This site on an ABM domain-containing protein from Gammaproteobacteria asks a binder to cover nonpolar surface interspersed with acidic side chains. Helices and a neighbouring strand present alanines, leucines and other greasy groups, while the carboxylates among them are costly to bury without a polar partner. Every structure and binding effect described here is computed, and however reasonable it looks, none has been measured.

Target sequence: MSTPLTLIAIIRAKPGRADALQAQLAELRVPSRAEAGCIQYDMHRDRKDPDLIYMVEQWRDEAALAEHEASEHFQAFVKATQADLAELDIRLMNRID

Starting minibinder, 63 residues: MTLFERLFELAEENGFSSDEFAEAFKESQRRLARDLREEGEALSYSRESRLRYFARELRELSR

Here is the predicted structure of the unmutated complex.
Amino acid sequence: MSTPLTLIAIIRAKPGRADALQAQLAELRVPSRAEAGCIQYDMHRDRKDPDLIYMVEQWRDEAALAEHEASEHFQAFVKATQADLAELDIRLMNRID
Amino acid sequence: MTLFERLFELAEENGFSSDEFAEAFKESQRRLARDLREEGEALSYSRESRLRYFARELRELSR
Repeated sequence: MSTPLTLIAIIRAKPGRADALQAQLAELRVPSRAEAGCIQYDMHRDRKDPDLIYMVEQWRDEAALAEHEASEHFQAFVKATQADLAELDIRLMNRID
Repeated sequence: MTLFERLFELAEENGFSSDEFAEAFKESQRRLARDLREEGEALSYSRESRLRYFARELRELSR
């Protein structure tokens, strides 16, 4: 039985690269939100650490998230940002309310 | 170490370019998504399944 997935991505840019990384993530936002499986796709900057960006995402099921990761816009993001990324931590969770 | 870091290391160890890495990753997720919709409860979206599908795509490239 499929349930919606919440994904939080904790993304650390290399020093001085956060604005470039944010710009690439911003290009991902419109096409990602247009995917039938996308419920939420929101980008945030940490209030204190200028190198940290957070994604808060919701996807209808596991297949929807896999389809997102197979998309042309996600592939373009991966190619464009390999040099800017210091760390990426992805947490998947089930909403309980 | 995150999943992306592990996948990147695997591709580099086997001599694949960043373009080949991106294509293998994309195709692995296409196949995983298809199989998740078809197989339901027998397959899940996990670290293990993503690594297994990606490794399979890298093997296809090295043929």

The starting binder lays its second helix along the target's helical face, from target D61 to K79, and its N-terminal end reaches target L88 in the strand.

## Step 1: E23→M

Swapping E23→M in the binder's second helix leaves predicted binding about the same. Both side chains only graze target Q75, and a new contact between binder F21 and target V78 brings no evident benefit. The start remains the running best.

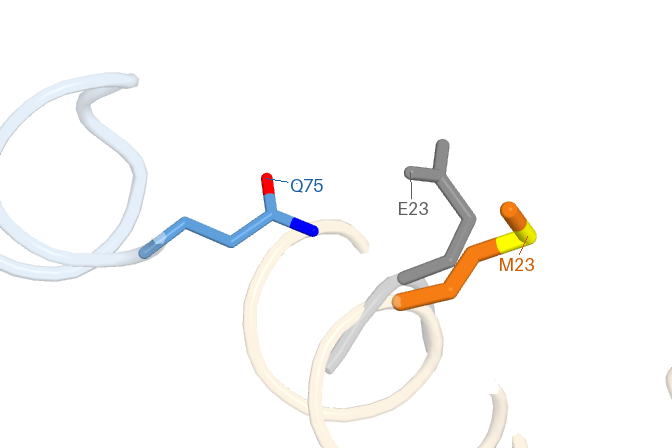
E23→M beside target Q75, with the old side chain gray, the new one orange and target residues blue. The close-ups each come from a single predicted structure, whose polar contacts are dashed; the description keeps to bonds found in a majority of the models.

## Step 2: L36→V/Y45→F

The pair L36→V/Y45→F is predicted to impair binding and is dropped. Binder L36 ordinarily rests on target E62 and A63, while the loop residue Y45 lies against target E62, L65, A66 and L92 and hydrogen-bonds to E69. Phenylalanine lacks the hydroxyl for that bond and valine has less reach, but the variant cannot be placed reliably, and either swap could be responsible.

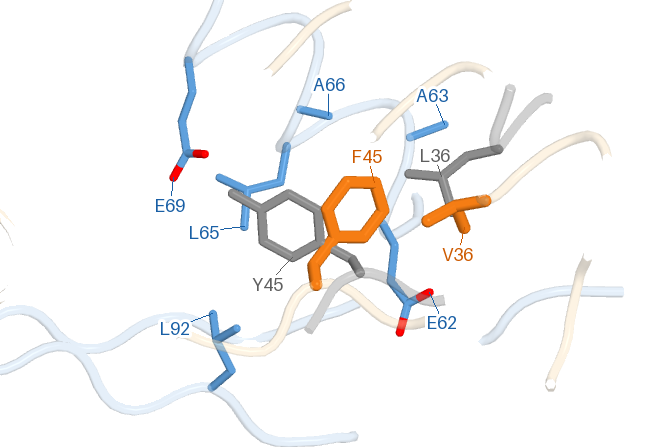
L36→V/Y45→F with target E62, A63, L65, A66, E69 and L92.

## Step 3: L43→V

With L43→V, predicted binding is much stronger, and this becomes the running best. The leucine, in a binder loop, only brushes target E62, and valine makes no lasting contact. Binder F21 gains packing against target V78, but that also happens in step 1, so the contacts do not explain the gain.

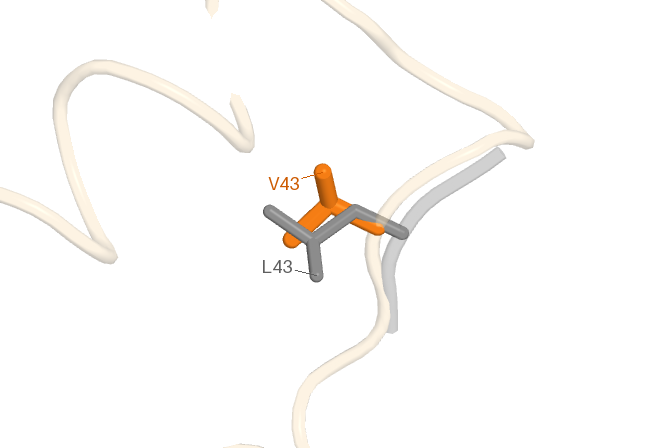
L43→V, with no target residue near enough to draw.

## Step 4: A22→V

A22→V comes out far behind in the prediction. The alanine, on the second helix, sits against target K79, and with valine the model finds no convincing arrangement. A branched side chain may crowd this close approach, and valine also suits helices less well. Alanine stays.

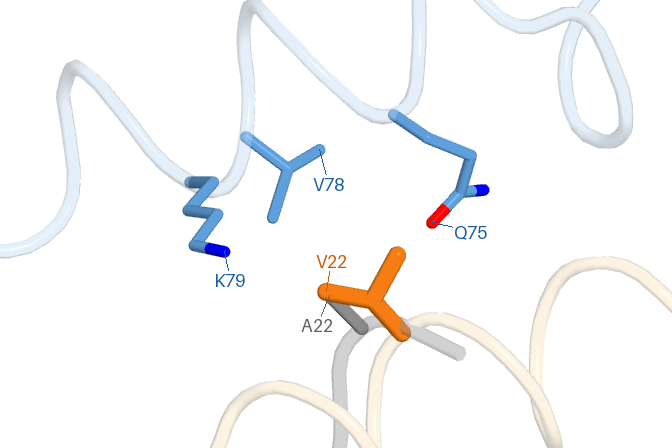
A22→V with target Q75, V78 and K79.

## Step 5: M1→E

M1→E makes no appreciable difference to predicted binding and is not kept. Neither residue holds a steady contact with the target from the binder's N-terminus.

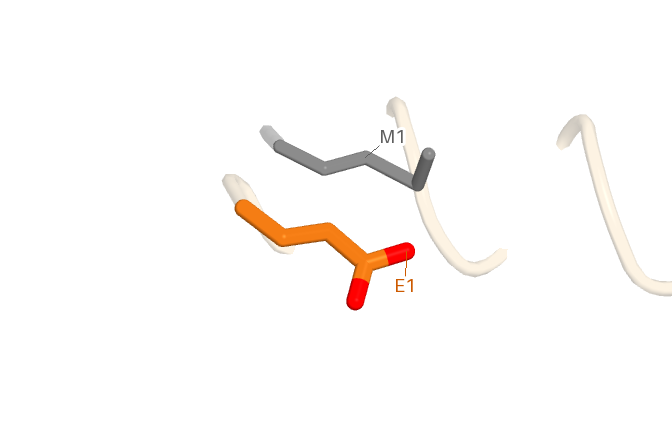
M1→E, with no target residue within drawing range.

## Step 6: Q29→N

The binder with Q29→N is more likely to bind, by the model, and takes over as the running best. Both amides pack against target E69 and A70 from the middle of the second helix. Since the partners are unchanged, a better fit for the shorter polar side chain is only an inference.

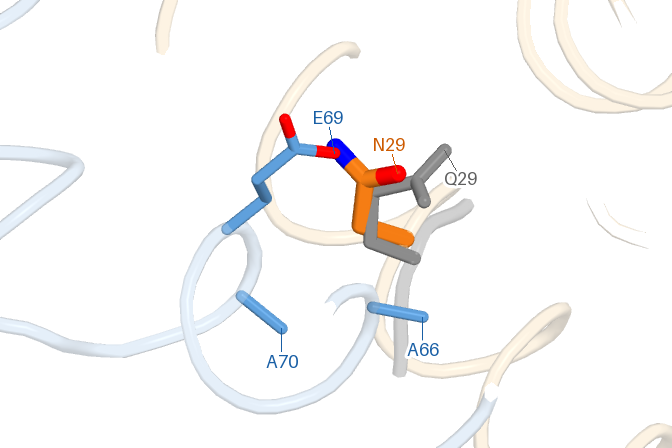
Q29→N facing target A66, E69 and A70.

## Step 7: A22→G

Predicted binding is weaker with A22→G, so alanine is retained. Glycine gives up the packing on target K79 and only skims Q75. Binder S18, F21 and E23 also lose their respective contacts with target Q82, V78 and Q75. Taken with step 4, this suggests that a methyl group fills the space well while supporting the helix.

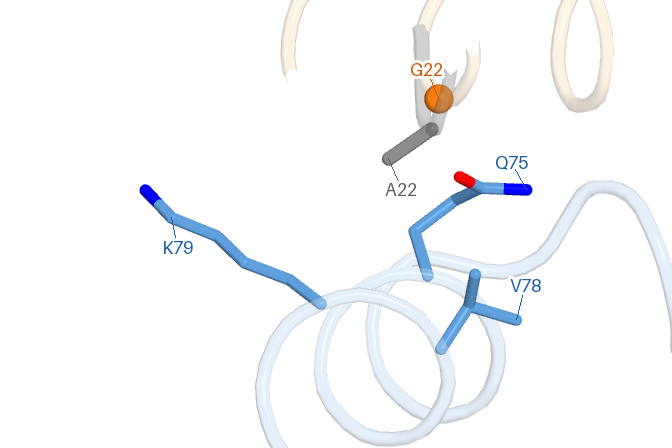
A22→G near target Q75, V78 and K79.

## Step 8: F21→L

F21→L is predicted to impair binding and is set aside. The ring reaches from the second helix to target V78, whereas leucine finds no stable partner, perhaps because it is smaller. Binder S18 loses its backbone bond to target Q82, and binder F25 leaves target E69. New packing of binder L32 on target A66 does not compensate.

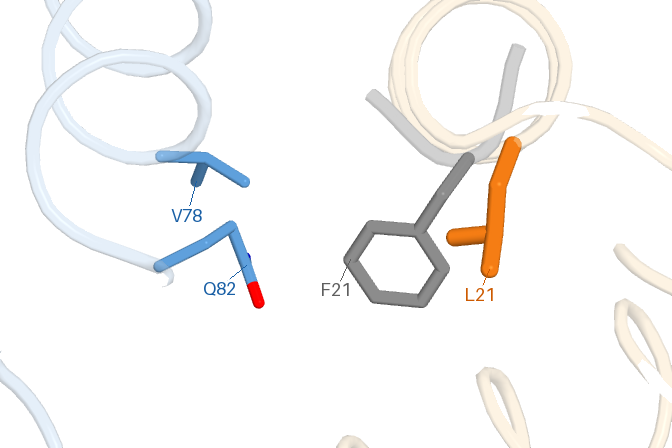
F21→L with target V78 and Q82.

## Step 9: N29→M

N29→M makes the design far less likely to bind, by the model, and asparagine stays. Methionine still touches target E69 and A70, but binder S18, F21 and A22 lose their hold on target Q82, V78 and K79. The longer, nonpolar chain may shift the helix enough to loosen its first turns.

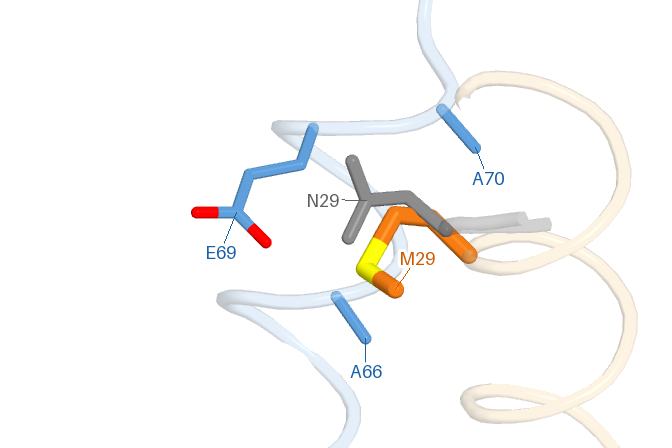
N29→M opposite target A66, E69 and A70.

## Step 10: K26→Q

K26→Q comes out level in the prediction and is not adopted. Both second-helix residues lie against target A70 and Q75. Glutamine replaces lysine's salt bridge to target E72 with hydrogen bonds to E72, Q75 and the A70 backbone, while binder E23 loses its bond to target Q75. The exchange appears roughly even.

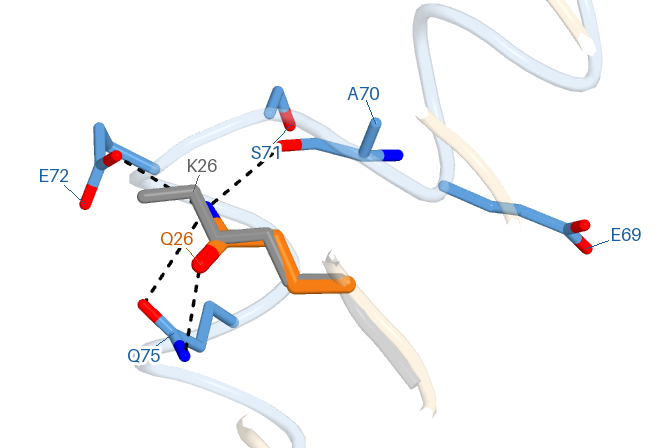
K26→Q among target E69, A70, S71, E72 and Q75.

## Step 11: E23→R/F25→I

Together, E23→R/F25→I weaken predicted binding, and neither is kept. Binder E23 hydrogen-bonds to target Q75, which arginine hardly reaches. Binder F25 spans target E69, F74 and V78, while isoleucine meets only F74. Binder L32 and Y45 gain packing on target A66 and E69, respectively. Losing the broad ring is a plausible cause, though it is not tested alone.

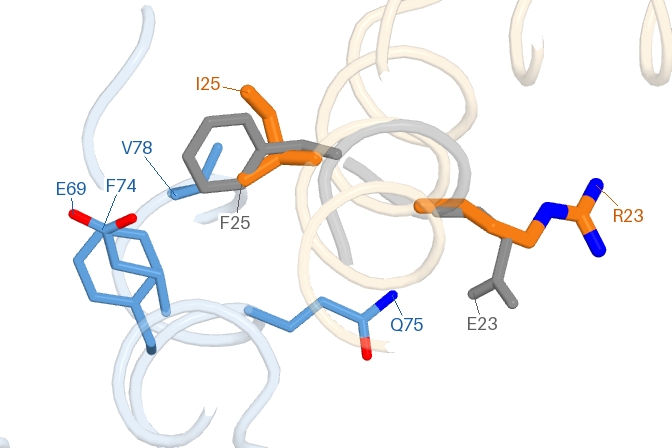
E23→R/F25→I with target E69, F74, Q75 and V78.

## Step 12: E23→Q/R37→L

E23→Q/R37→L falls far behind in the prediction and is discarded. In the running best, binder E23 bonds to target Q75, and R37, late in the second helix, forms salt bridges with target D61 and E67 while resting on A63. Leucine cannot pair with those acids, which may explain the loss, but the variant has no dependable pose and the swaps are not separated.

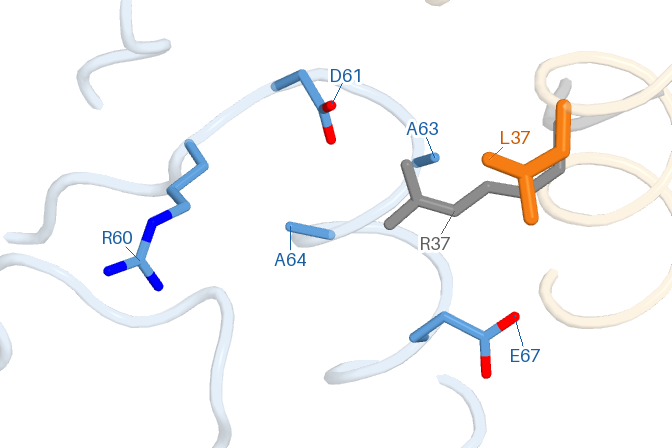
R37→L with target R60, D61, A63, A64 and E67.

## Step 13: E23→R/A33→I

Predicted binding is much weaker with E23→R/A33→I, so the running best stands. Binder A33 fits against target A66 and E67, where isoleucine may be too bulky, and arginine may again forfeit the bond to target Q75. The modelled complex is too uncertain to confirm either idea.

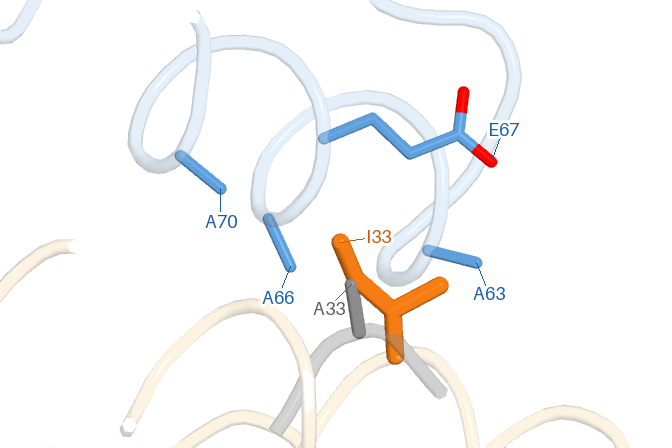
A33→I facing target A63, A66, E67 and A70.

## Step 14: N29→V/S44→K

N29→V/S44→K is predicted to impair binding severely and is dropped. Binder N29 lies on target E69 and A70, while the loop residue S44 just grazes target E62. A branched, nonpolar residue at 29 could fit poorly, but with no trustworthy pose and no separate test, the lysine cannot be excluded.

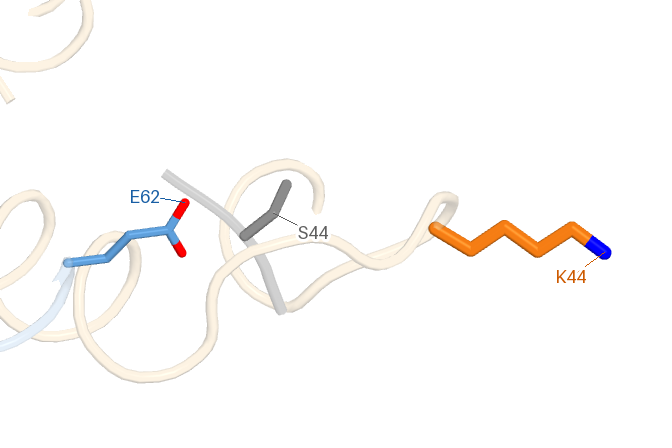
S44→K near target E62, with the variant laid onto the earlier design's pose.

## Step 15: R50→Y

By the model, R50→Y is far less likely to bind, and arginine stays. From the binder's third helix, tyrosine offers target E69 a hydrogen bond in place of a salt bridge. Binder S18, F21 and A22 lose contacts, while binder F8 and F25 pick up target Q82 and Q75. The charge pair probably helps keep the binder seated.

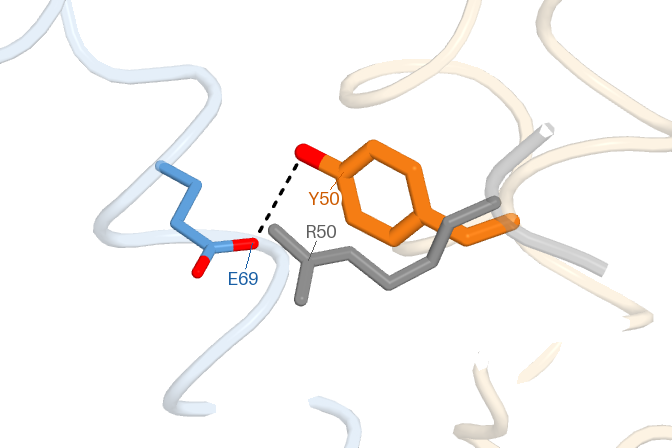
R50→Y beside target E69.

## Step 16: M1→E/T2→R

M1→E/T2→R is predicted to improve binding and becomes the running best. Binder residue 1, previously unengaged, now hydrogen-bonds through its backbone to target D89 and the backbone of I90. At position 2, arginine gives up threonine's contacts with target L88, keeps packing on D89 and forms a salt bridge with E87. Binder F4 gains target V78, while the binder's S18 backbone releases target Q82. Because M1→E alone is neutral on an earlier design, arginine is the likelier contributor, though the two may cooperate.

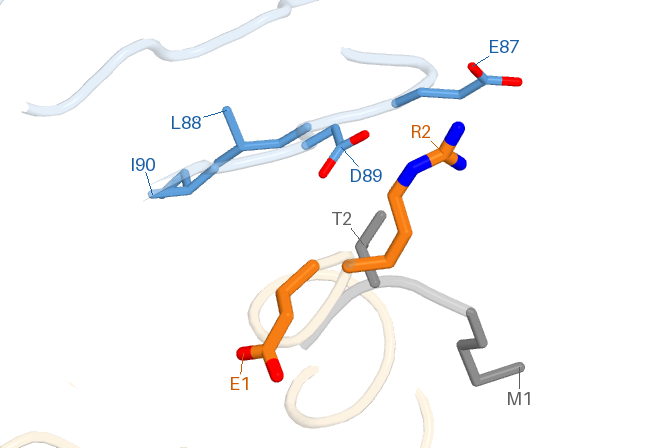
M1→E/T2→R along target E87, L88, D89 and I90.

## Step 17: E1→N

With E1→N, predicted binding is essentially unchanged, and glutamate is retained. Asparagine preserves the backbone bonds to target D89 and I90 and adds a side-chain bond to the I90 backbone. This binder position seems to work mainly through its main chain.

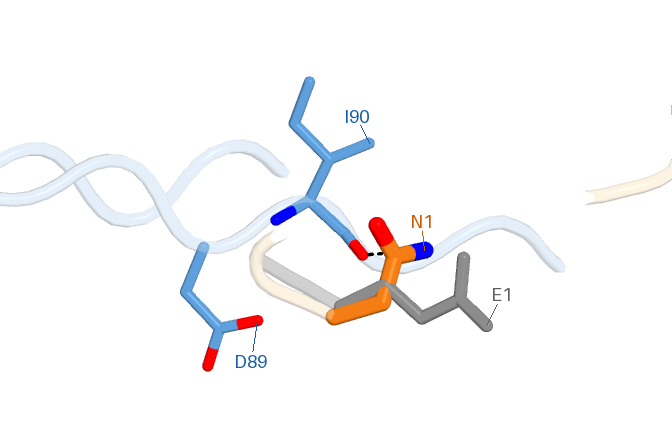
E1→N beside target D89 and I90.

## What the predictions favor

The overall best design carries M1→E/T2→R/Q29→N/L43→V. It comes out far ahead of the start in the prediction, with a confidently modelled interface.

Final sequence: ERLFERLFELAEENGFSSDEFAEAFKESNRRLARDLREEGEAVSYSRESRLRYFARELRELSR

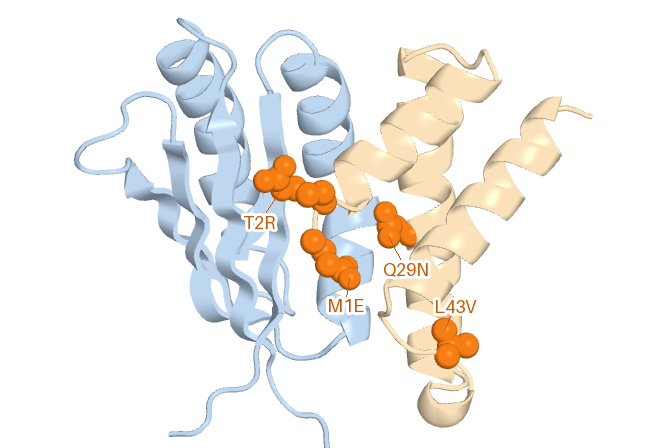
The final complex, with the target pale blue, the binder pale orange and side chains that differ from the start as orange spheres.

The predictions favor positive charges facing the target's acids: binder R50 at target E69, R37 at target D61 and E67, and R2 at target E87. Only R50 is tested alone. A neutral amide serves about as well as lysine at binder position 26.

Along the binder's second helix, they favor aromatic rings at 21 and probably 25 to cover target V78 and F74, alanine at 22 and probably 33, and a short polar asparagine at 29. Binder L36 and Y45 are best kept, on evidence from a paired swap. Valine is strongly preferred to leucine at 43 for reasons the contacts leave open, and position 1 accepts glutamate or asparagine while its backbone meets the target strand.

The changes to avoid, by the model, are valine or glycine at 22, nonpolar bulk at 29, smaller aliphatic groups in place of the interface rings, and loss of the arginines that pair with the target's carboxylates.